# Fitting a minibinder to a DUF2793 protein

The binder covers an exposed β-strand, neighbouring loops and part of a helix on its target, a DUF2793 domain-containing protein from Gammaproteobacteria. All structures and binding outcomes here are computed, and none comes from an experiment.

Target: MPAKQEPNIGINYGWAGGESGINLQLDENWRAIGALLQLSVLSRTTDIPASPVEGDRYIVPVGATGNWSGHDGKLARYIEGAWELYTPLKGWEVWVWDENQLYRHDGTGWKLPGDLYSQYVDDAAAASGGVPVGGLYVDSVAGGLKVRLT

Starting 92-residue binder: DKVYRITARHKDDPNKEAEIKFHVEEDGDDEYIVKAIDIEKGNKTLIIEVDKKIPKKDKKKSFLKVLKEIANTGMLKKRGFDVDDYDYDLNN

The two are predicted to dock like this:
Amino acid sequence: MPAKQEPNIGINYGWAGGESGINLQLDENWRAIGALLQLSVLSRTTDIPASPVEGDRYIVPVGATGNWSGHDGKLARYIEGAWELYTPLKGWEVWVWDENQLYRHDGTGWKLPGDLYSQYVDDAAAASGGVPVGGLYVDSVAGGLKVRLT
Amino acid sequence: DKVYRITARHKDDPNKEAEIKFHVEEDGDDEYIVKAIDIEKGNKTLIIEVDKKIPKKDKKKSFLKVLKEIANTGMLKKRGFDVDDYDYDLNN
Repeated sequence: MPAKQEPNIGINYGWAGGESGINLQLDENWRAIGALLQLSVLSRTTDIPASPVEGDRYIVPVGATGNWSGHDGKLARYIEGAWELYTPLKGWEVWVWDENQLYRHDGTGWKLPGDLYSQYVDDAAAASGGVPVGGLYVDSVAGGLKVRLT
Repeated sequence: DKVYRITARHKDDPNKEAEIKFHVEEDGDDEYIVKAIDIEKGNKTLIIEVDKKIPKKDKKKSFLKVLKEIANTGMLKKRGFDVDDYDYDLNN
């Protein structure tokens, strides 16, 4: 004993040979992988459901109440009679079913592309703002998502 | 509606620490009802619905009793939290 947890999503690893109890820690890994692999959620704006279905996944909304209070922005998965929550890290992506949108976590919150990328008038301004060639920004004049080409 | 925090430190692994929150409601002058418990360890949180009355006096002892009662069902160990592996401090 004991297993280590890798720092990204907390997967258990590093057991000694002949370690007992590994099946419980392996199952913990499989539940985490099942929650986070190909991440999609039913909603990001629905407060804690009264009758959750096994395997349902949500993003806990801002201002959540009841047993979700204090967990705004976390991924919540209902399984085996309890909510298992995961704190998202910068770069996580989630498909949101009731919006048909892909959100990306920027370290502070879940963002759509229009909120994720900085606004610039052109490639030169974007370059001055630190956007690399090939990088994305919002065109503040036309209001569209652009790739910096120069 | 009030939240009490207990820090759980693993006896054998200084890198394993958990924060346990007890969500309580007042139940008269002398008791709380523990509504729910959050166990946060690493990037993971387990939320458990409870509904148990405890006295306001000596609440750390009562919180630990509630935690051990939940542990006796096996649900905490299944989720990677063996209550007997930790020492507990009530936070301010």

Binder strand 4 pairs with the target strand, backbone to backbone. Each mutant is made from the parent, the best design so far, and compared with it. Residues belong to the binder unless marked as the target's.

## Met75→Phe

Problem: Met75, in helix 2, grazes target Ala82. What does an aromatic ring do here?

Solution: Predicted binding is about the same, so the parent stays. Phenylalanine only brushes target Glu80 and Ala82, probably burying little extra surface.

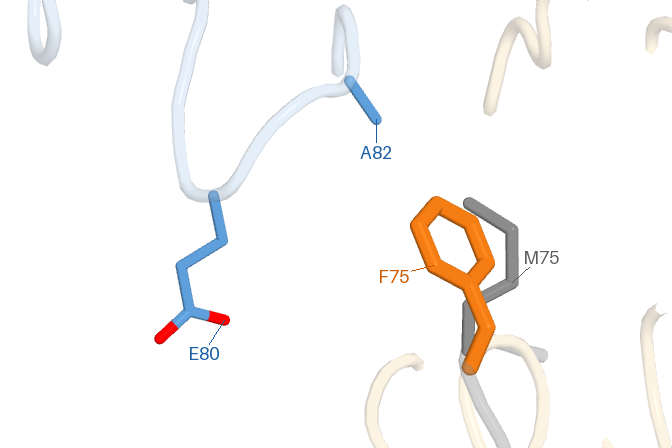
Met75→Phe near target Glu80 and Ala82, with the old side chain gray, the new one orange and target residues blue. Each close-up shows one of several predicted models, with close polar atoms joined by dashes; the description keeps to bonds found in a majority of the models.

## Ala36→Phe and Lys44→Asp

Problem: Ala36, in strand 3, rests on target Asn67. Lys44, in strand 4, contacts target Gly10 and Tyr86 and salt-bridges target Glu28. How do a ring and an acid fare?

Solution: The mutant is predicted to bind far worse. Phe36 lies against target Gly66 and Asn67, but Asp44 keeps only target Tyr86. Charge reversal is a likely cause, though neither mutation is tested alone.

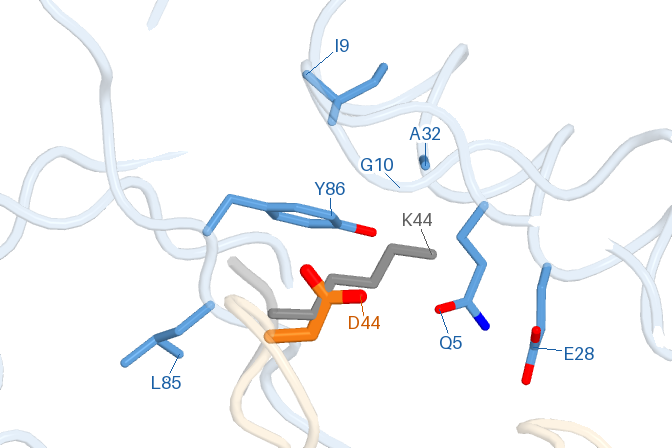
Lys44→Asp near target Gly10, Glu28 and Tyr86.

## His23→Tyr and Ile70→Ala

Problem: His23, in strand 2, skims target Ser69, while Ile70, in helix 1, makes no lasting target contact. What follows from enlarging one and trimming the other?

Solution: The pair is expected to help, and this mutant becomes the parent. Tyr23 hydrogen-bonds to the backbone of target Ser69. Its longer reach may explain the gain, but Ala70 could contribute.

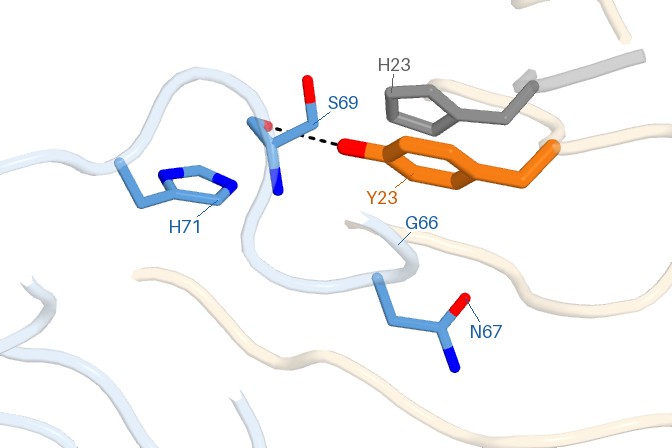
His23→Tyr near target Ser69 and His71.

## Ile47→Val

Problem: Ile47, in strand 4, sits against target Asn67 and Leu85 and pairs with the backbone of target Trp83. Does one carbon matter?

Solution: Removing it is predicted to destabilize the complex. Valine keeps the same partners, so these do not explain the result, though it may fill the space less snugly.

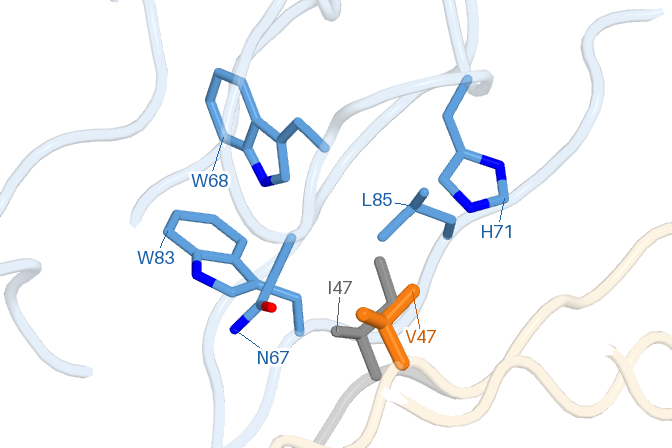
Ile47→Val near target Asn67, Trp83 and Leu85.

## Ile48→Phe and Arg79→Glu

Problem: Ile48, in strand 4, grazes target Ala82. Arg79, in helix 2, salt-bridges target Glu84 and hydrogen-bonds to the backbone of target Ile79 and Glu80, yet lies near positive target Arg31. What do added bulk and reversed charge bring?

Solution: They are expected to hurt greatly. Phe48 presses on target Ala82 and Glu79 pairs with target Arg31, but the acid also faces target Glu28 and Glu84. Repulsion and the loss of arginine's bonds probably outweigh the gains.

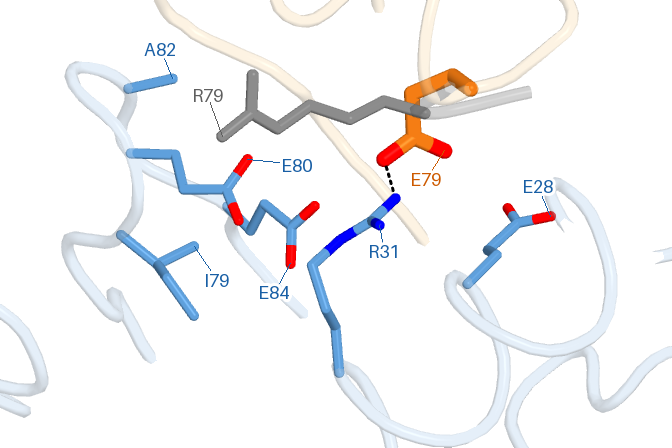
Arg79→Glu near target Glu28, Arg31 and Glu84.

## Asp38→Ser

Problem: Asp38, in strand 3, hydrogen-bonds to target His71. How does a smaller, neutral side chain compare?

Solution: This mutant is predicted to bind better and becomes the parent. Ser38 hardly reaches target His71, but Tyr23 now hydrogen-bonds to that histidine, and Thr45 to target Lys74. Serine may give its neighbours room to settle.

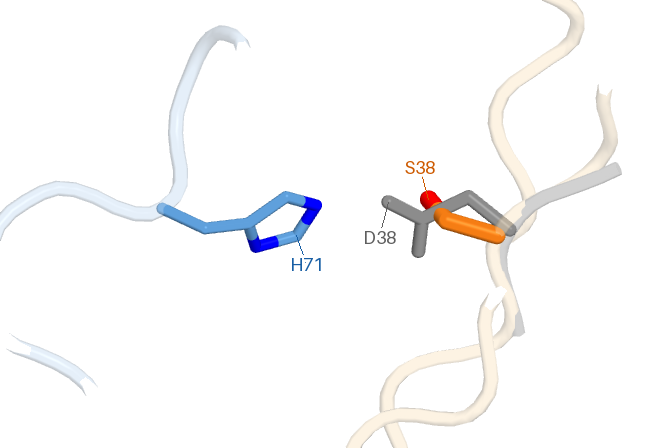
Asp38→Ser beside target His71.

## Lys44→Arg

Problem: Lys44 bonds to target Glu28 and the backbone of target Gly10, and leans on target Tyr86. What does a different positive group do?

Solution: Expected binding hardly moves, and lysine stays. Arginine keeps those contacts and adds a hydrogen bond to the backbone of target Ile9, suggesting that either long, positive side chain serves.

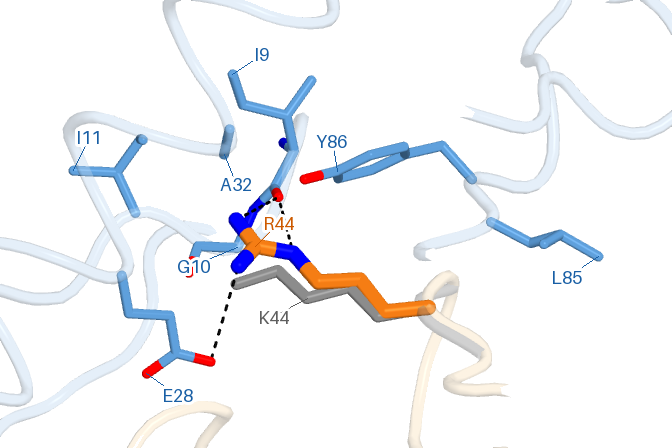
Lys44→Arg near target Ile9, Gly10, Glu28 and Tyr86.

## Lys21→Arg

Problem: Lys21, in strand 2, lightly touches target Gly70 and His71. How does the same swap fare here?

Solution: No real change is predicted, so the parent stands. Arg21 hydrogen-bonds to both residues, but its proximity to positive target Lys74 may cancel the benefit.

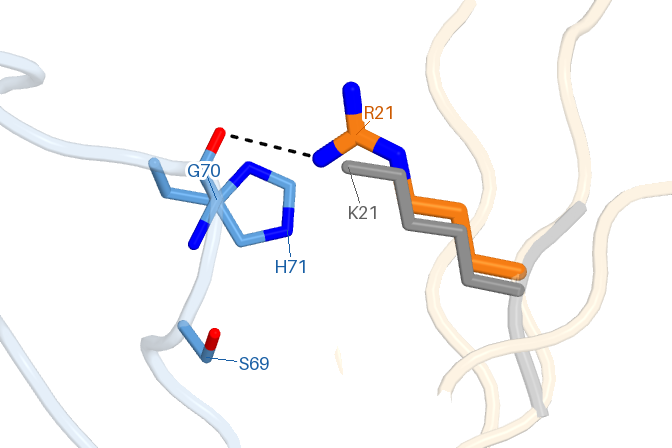
Lys21→Arg near target Gly70 and His71.

## Tyr23→His and Asp30→Glu

Problem: Tyr23 now lies against target Asn67 and hydrogen-bonds to target Ser69 and His71. Loop residue Asp30 has no stable target partner. What if histidine returns and the acid lengthens?

Solution: The mutant is predicted to bind worse. His23 retains only target Asn67, and Glu30 still has no partner, so losing tyrosine's hydrogen bonds is the likelier cause.

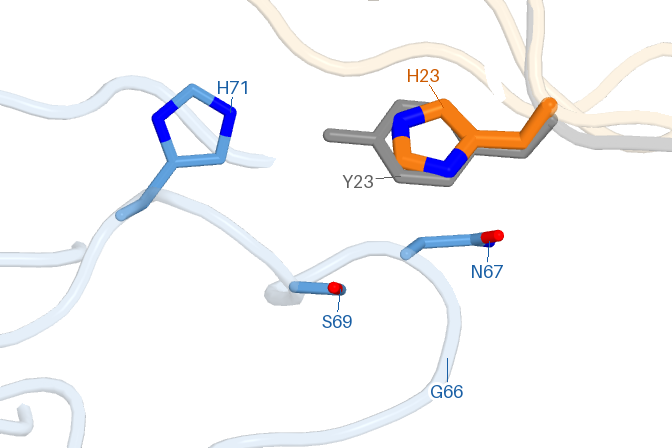
Tyr23→His near target Asn67, Ser69 and His71.

## Thr45→Met

Problem: Thr45, in strand 4, hydrogen-bonds to target Lys74 and pairs with the backbone of target Leu85. How does a long, nonpolar side chain compare?

Solution: It is predicted to destabilize the complex severely. Met45 keeps the pairing and touches target His71, but the bond to target Lys74 disappears, and Ile47 loses contact with that histidine. Threonine's hydroxyl and compact, strand-favoring shape probably both matter.

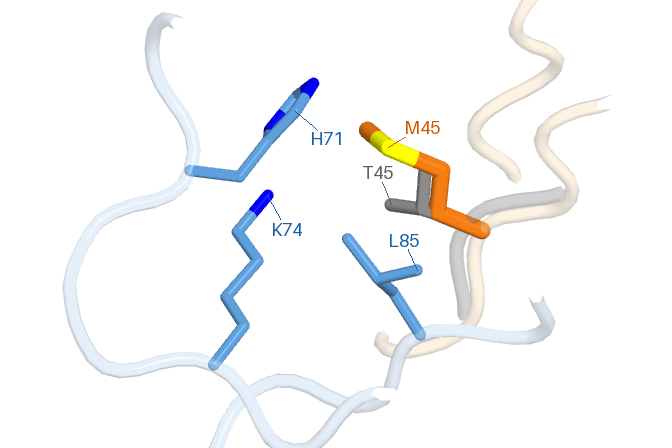
Thr45→Met near target His71, Lys74 and Leu85.

## Lys21→Arg and Ala36→Gly

Problem: Lys21 skims target Gly70 and His71, and Ala36 rests on target Asn67. What happens when arginine comes with the removal of alanine's methyl group?

Solution: Together they are expected to help, and both join the parent. Arg21 and Ser38 hydrogen-bond to target His71. Gly36 scarcely meets target Asn67, but the backbone of Lys35 now bonds to it, and Ile47 reaches target Trp68. Since Arg21 alone changes little, glycine seems to make the difference, alone or with arginine, perhaps by allowing a closer approach.

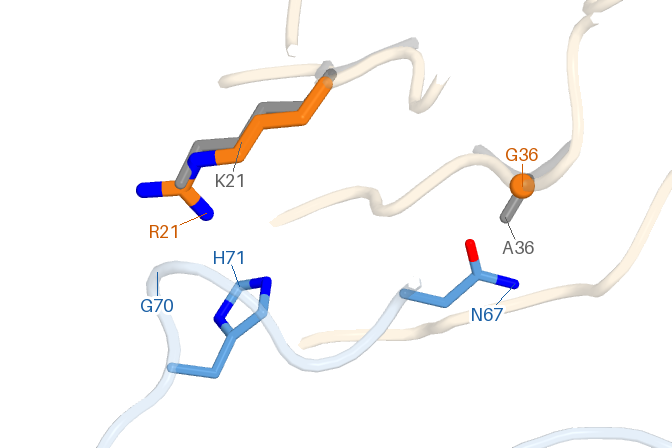
Lys21→Arg and Ala36→Gly near target Asn67, Gly70 and His71.

## Glu40→Leu and Arg79→Ser

Problem: Glu40, in strand 3, salt-bridges target Lys74, as Arg79 does target Glu84. What do uncharged replacements do?

Solution: Worse binding is predicted. Leu40 lies against target His71, while Ser79 has no lasting target contact. The new packing apparently cannot repay the lost salt bridges.

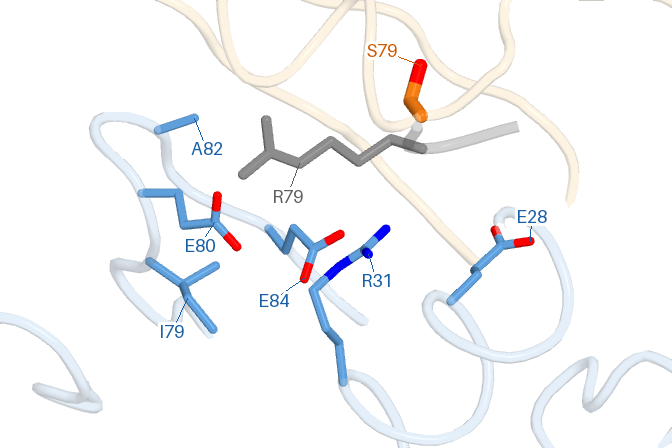
Arg79→Ser near target Ile79, Glu80 and Glu84.

## Tyr23→Phe and Ile47→Leu

Problem: Tyr23 hydrogen-bonds to target Ser69 and His71, and Ile47 nestles among target Asn67, Trp68, His71 and Leu85. How do close chemical relatives fare?

Solution: The pair is expected to hurt badly. Phe23, lacking the hydroxyl, touches only target Gly66. Leu47 keeps its partners and adds packing against target Trp83. The missing hydrogen bonds are a plausible cause, though leucine's different branching may also cost.

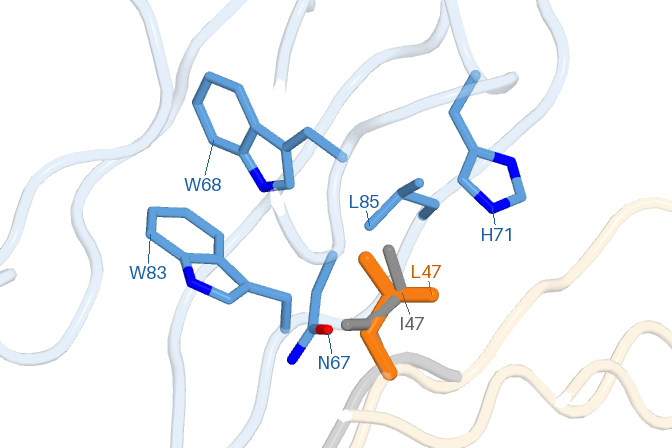
Ile47→Leu near target Trp68, Trp83 and Leu85.

## Leu46→Glu and Ile48→Phe

Problem: In strand 4, Leu46 grazes target Ala82 and Trp83, and Ile48 grazes target Asn67 and Ala82. What do an acid and a ring change?

Solution: This mutant is predicted to bind much worse. Glu46 sits near target Glu84, probably repelling it, and Lys44 loses its hydrogen bond to target Gly10. Phe48 rests on target Ala82 and may share the blame, as both mutants carrying it fare poorly.

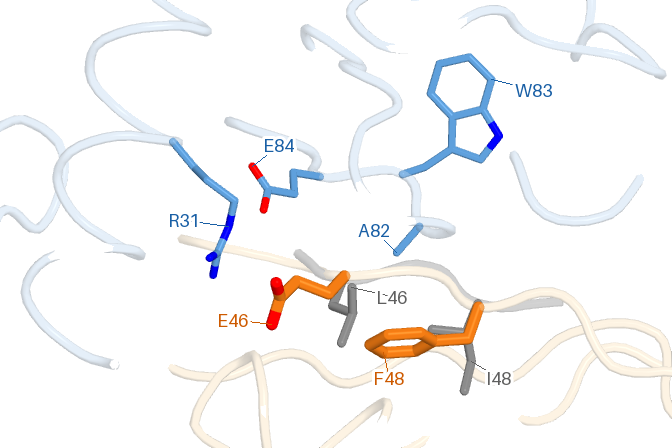
Leu46→Glu and Ile48→Phe near target Ala82, Trp83 and Glu84.

## Ser38→Thr and Leu46→Arg

Problem: Ser38 hydrogen-bonds to target His71, while Leu46 only brushes the target strand. What come of an extra methyl group and a positive charge?

Solution: They are predicted to destabilize the complex. Arg46 salt-bridges target Glu28, but Thr38 loses target His71, and Tyr23 loses target Ser69. Disturbing these loop contacts may cost more than the bridge returns.

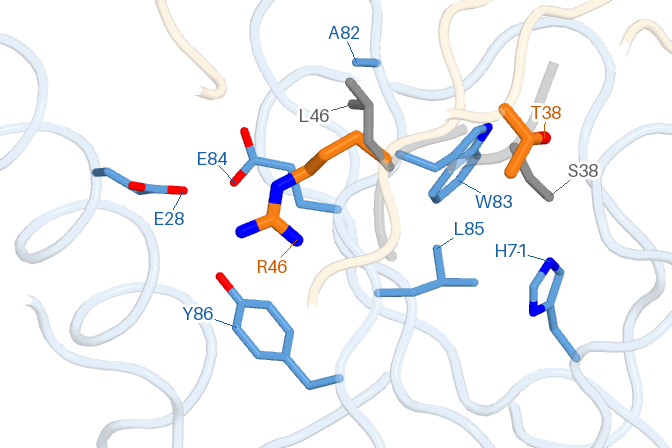
Leu46→Arg and Ser38→Thr near target Glu28, His71 and Glu84.

## The final design and what the target wants

The best design carries Lys21→Arg, His23→Tyr, Ala36→Gly, Asp38→Ser and Ile70→Ala. It is predicted to bind far better than the start, with a confidently modelled interface.

Final binder: DKVYRITARHKDDPNKEAEIRFYVEEDGDDEYIVKGISIEKGNKTLIIEVDKKIPKKDKKKSFLKVLKEAANTGMLKKRGFDVDDYDYDLNN

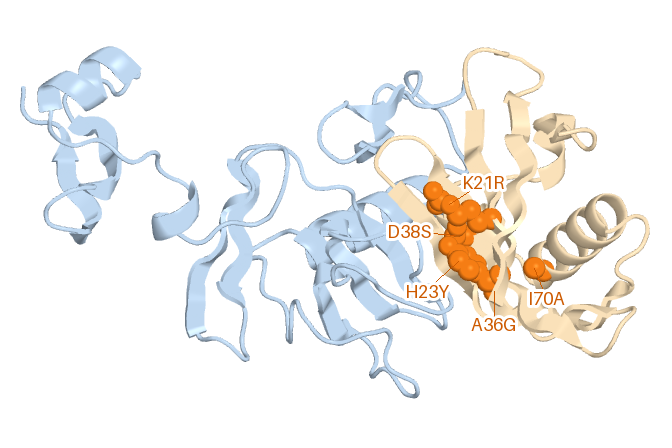
The final complex, with the target pale blue, the binder pale orange and side chains that differ from the start as orange spheres.

The predictions favor backbone pairing of Asn43, Thr45 and Ile47 with target Thr87, Leu85 and Trp83, with threonine at 45 and isoleucine at 47 preferred over the alternatives tried. They also favor positive side chains facing target Glu28 and Glu84: lysine or arginine at 44, and arginine at 79.

Against the target loop from Gly66 to His71, they favor tyrosine at 23, with its hydroxyl, beside small residues at 36 and 38. Arg21 fits alongside, and Glu40 complements target Lys74. The choices to avoid appear to be acids at 44, 46 or 79 and extra bulk at 38, 45 or 48, although most of that evidence comes from paired mutations.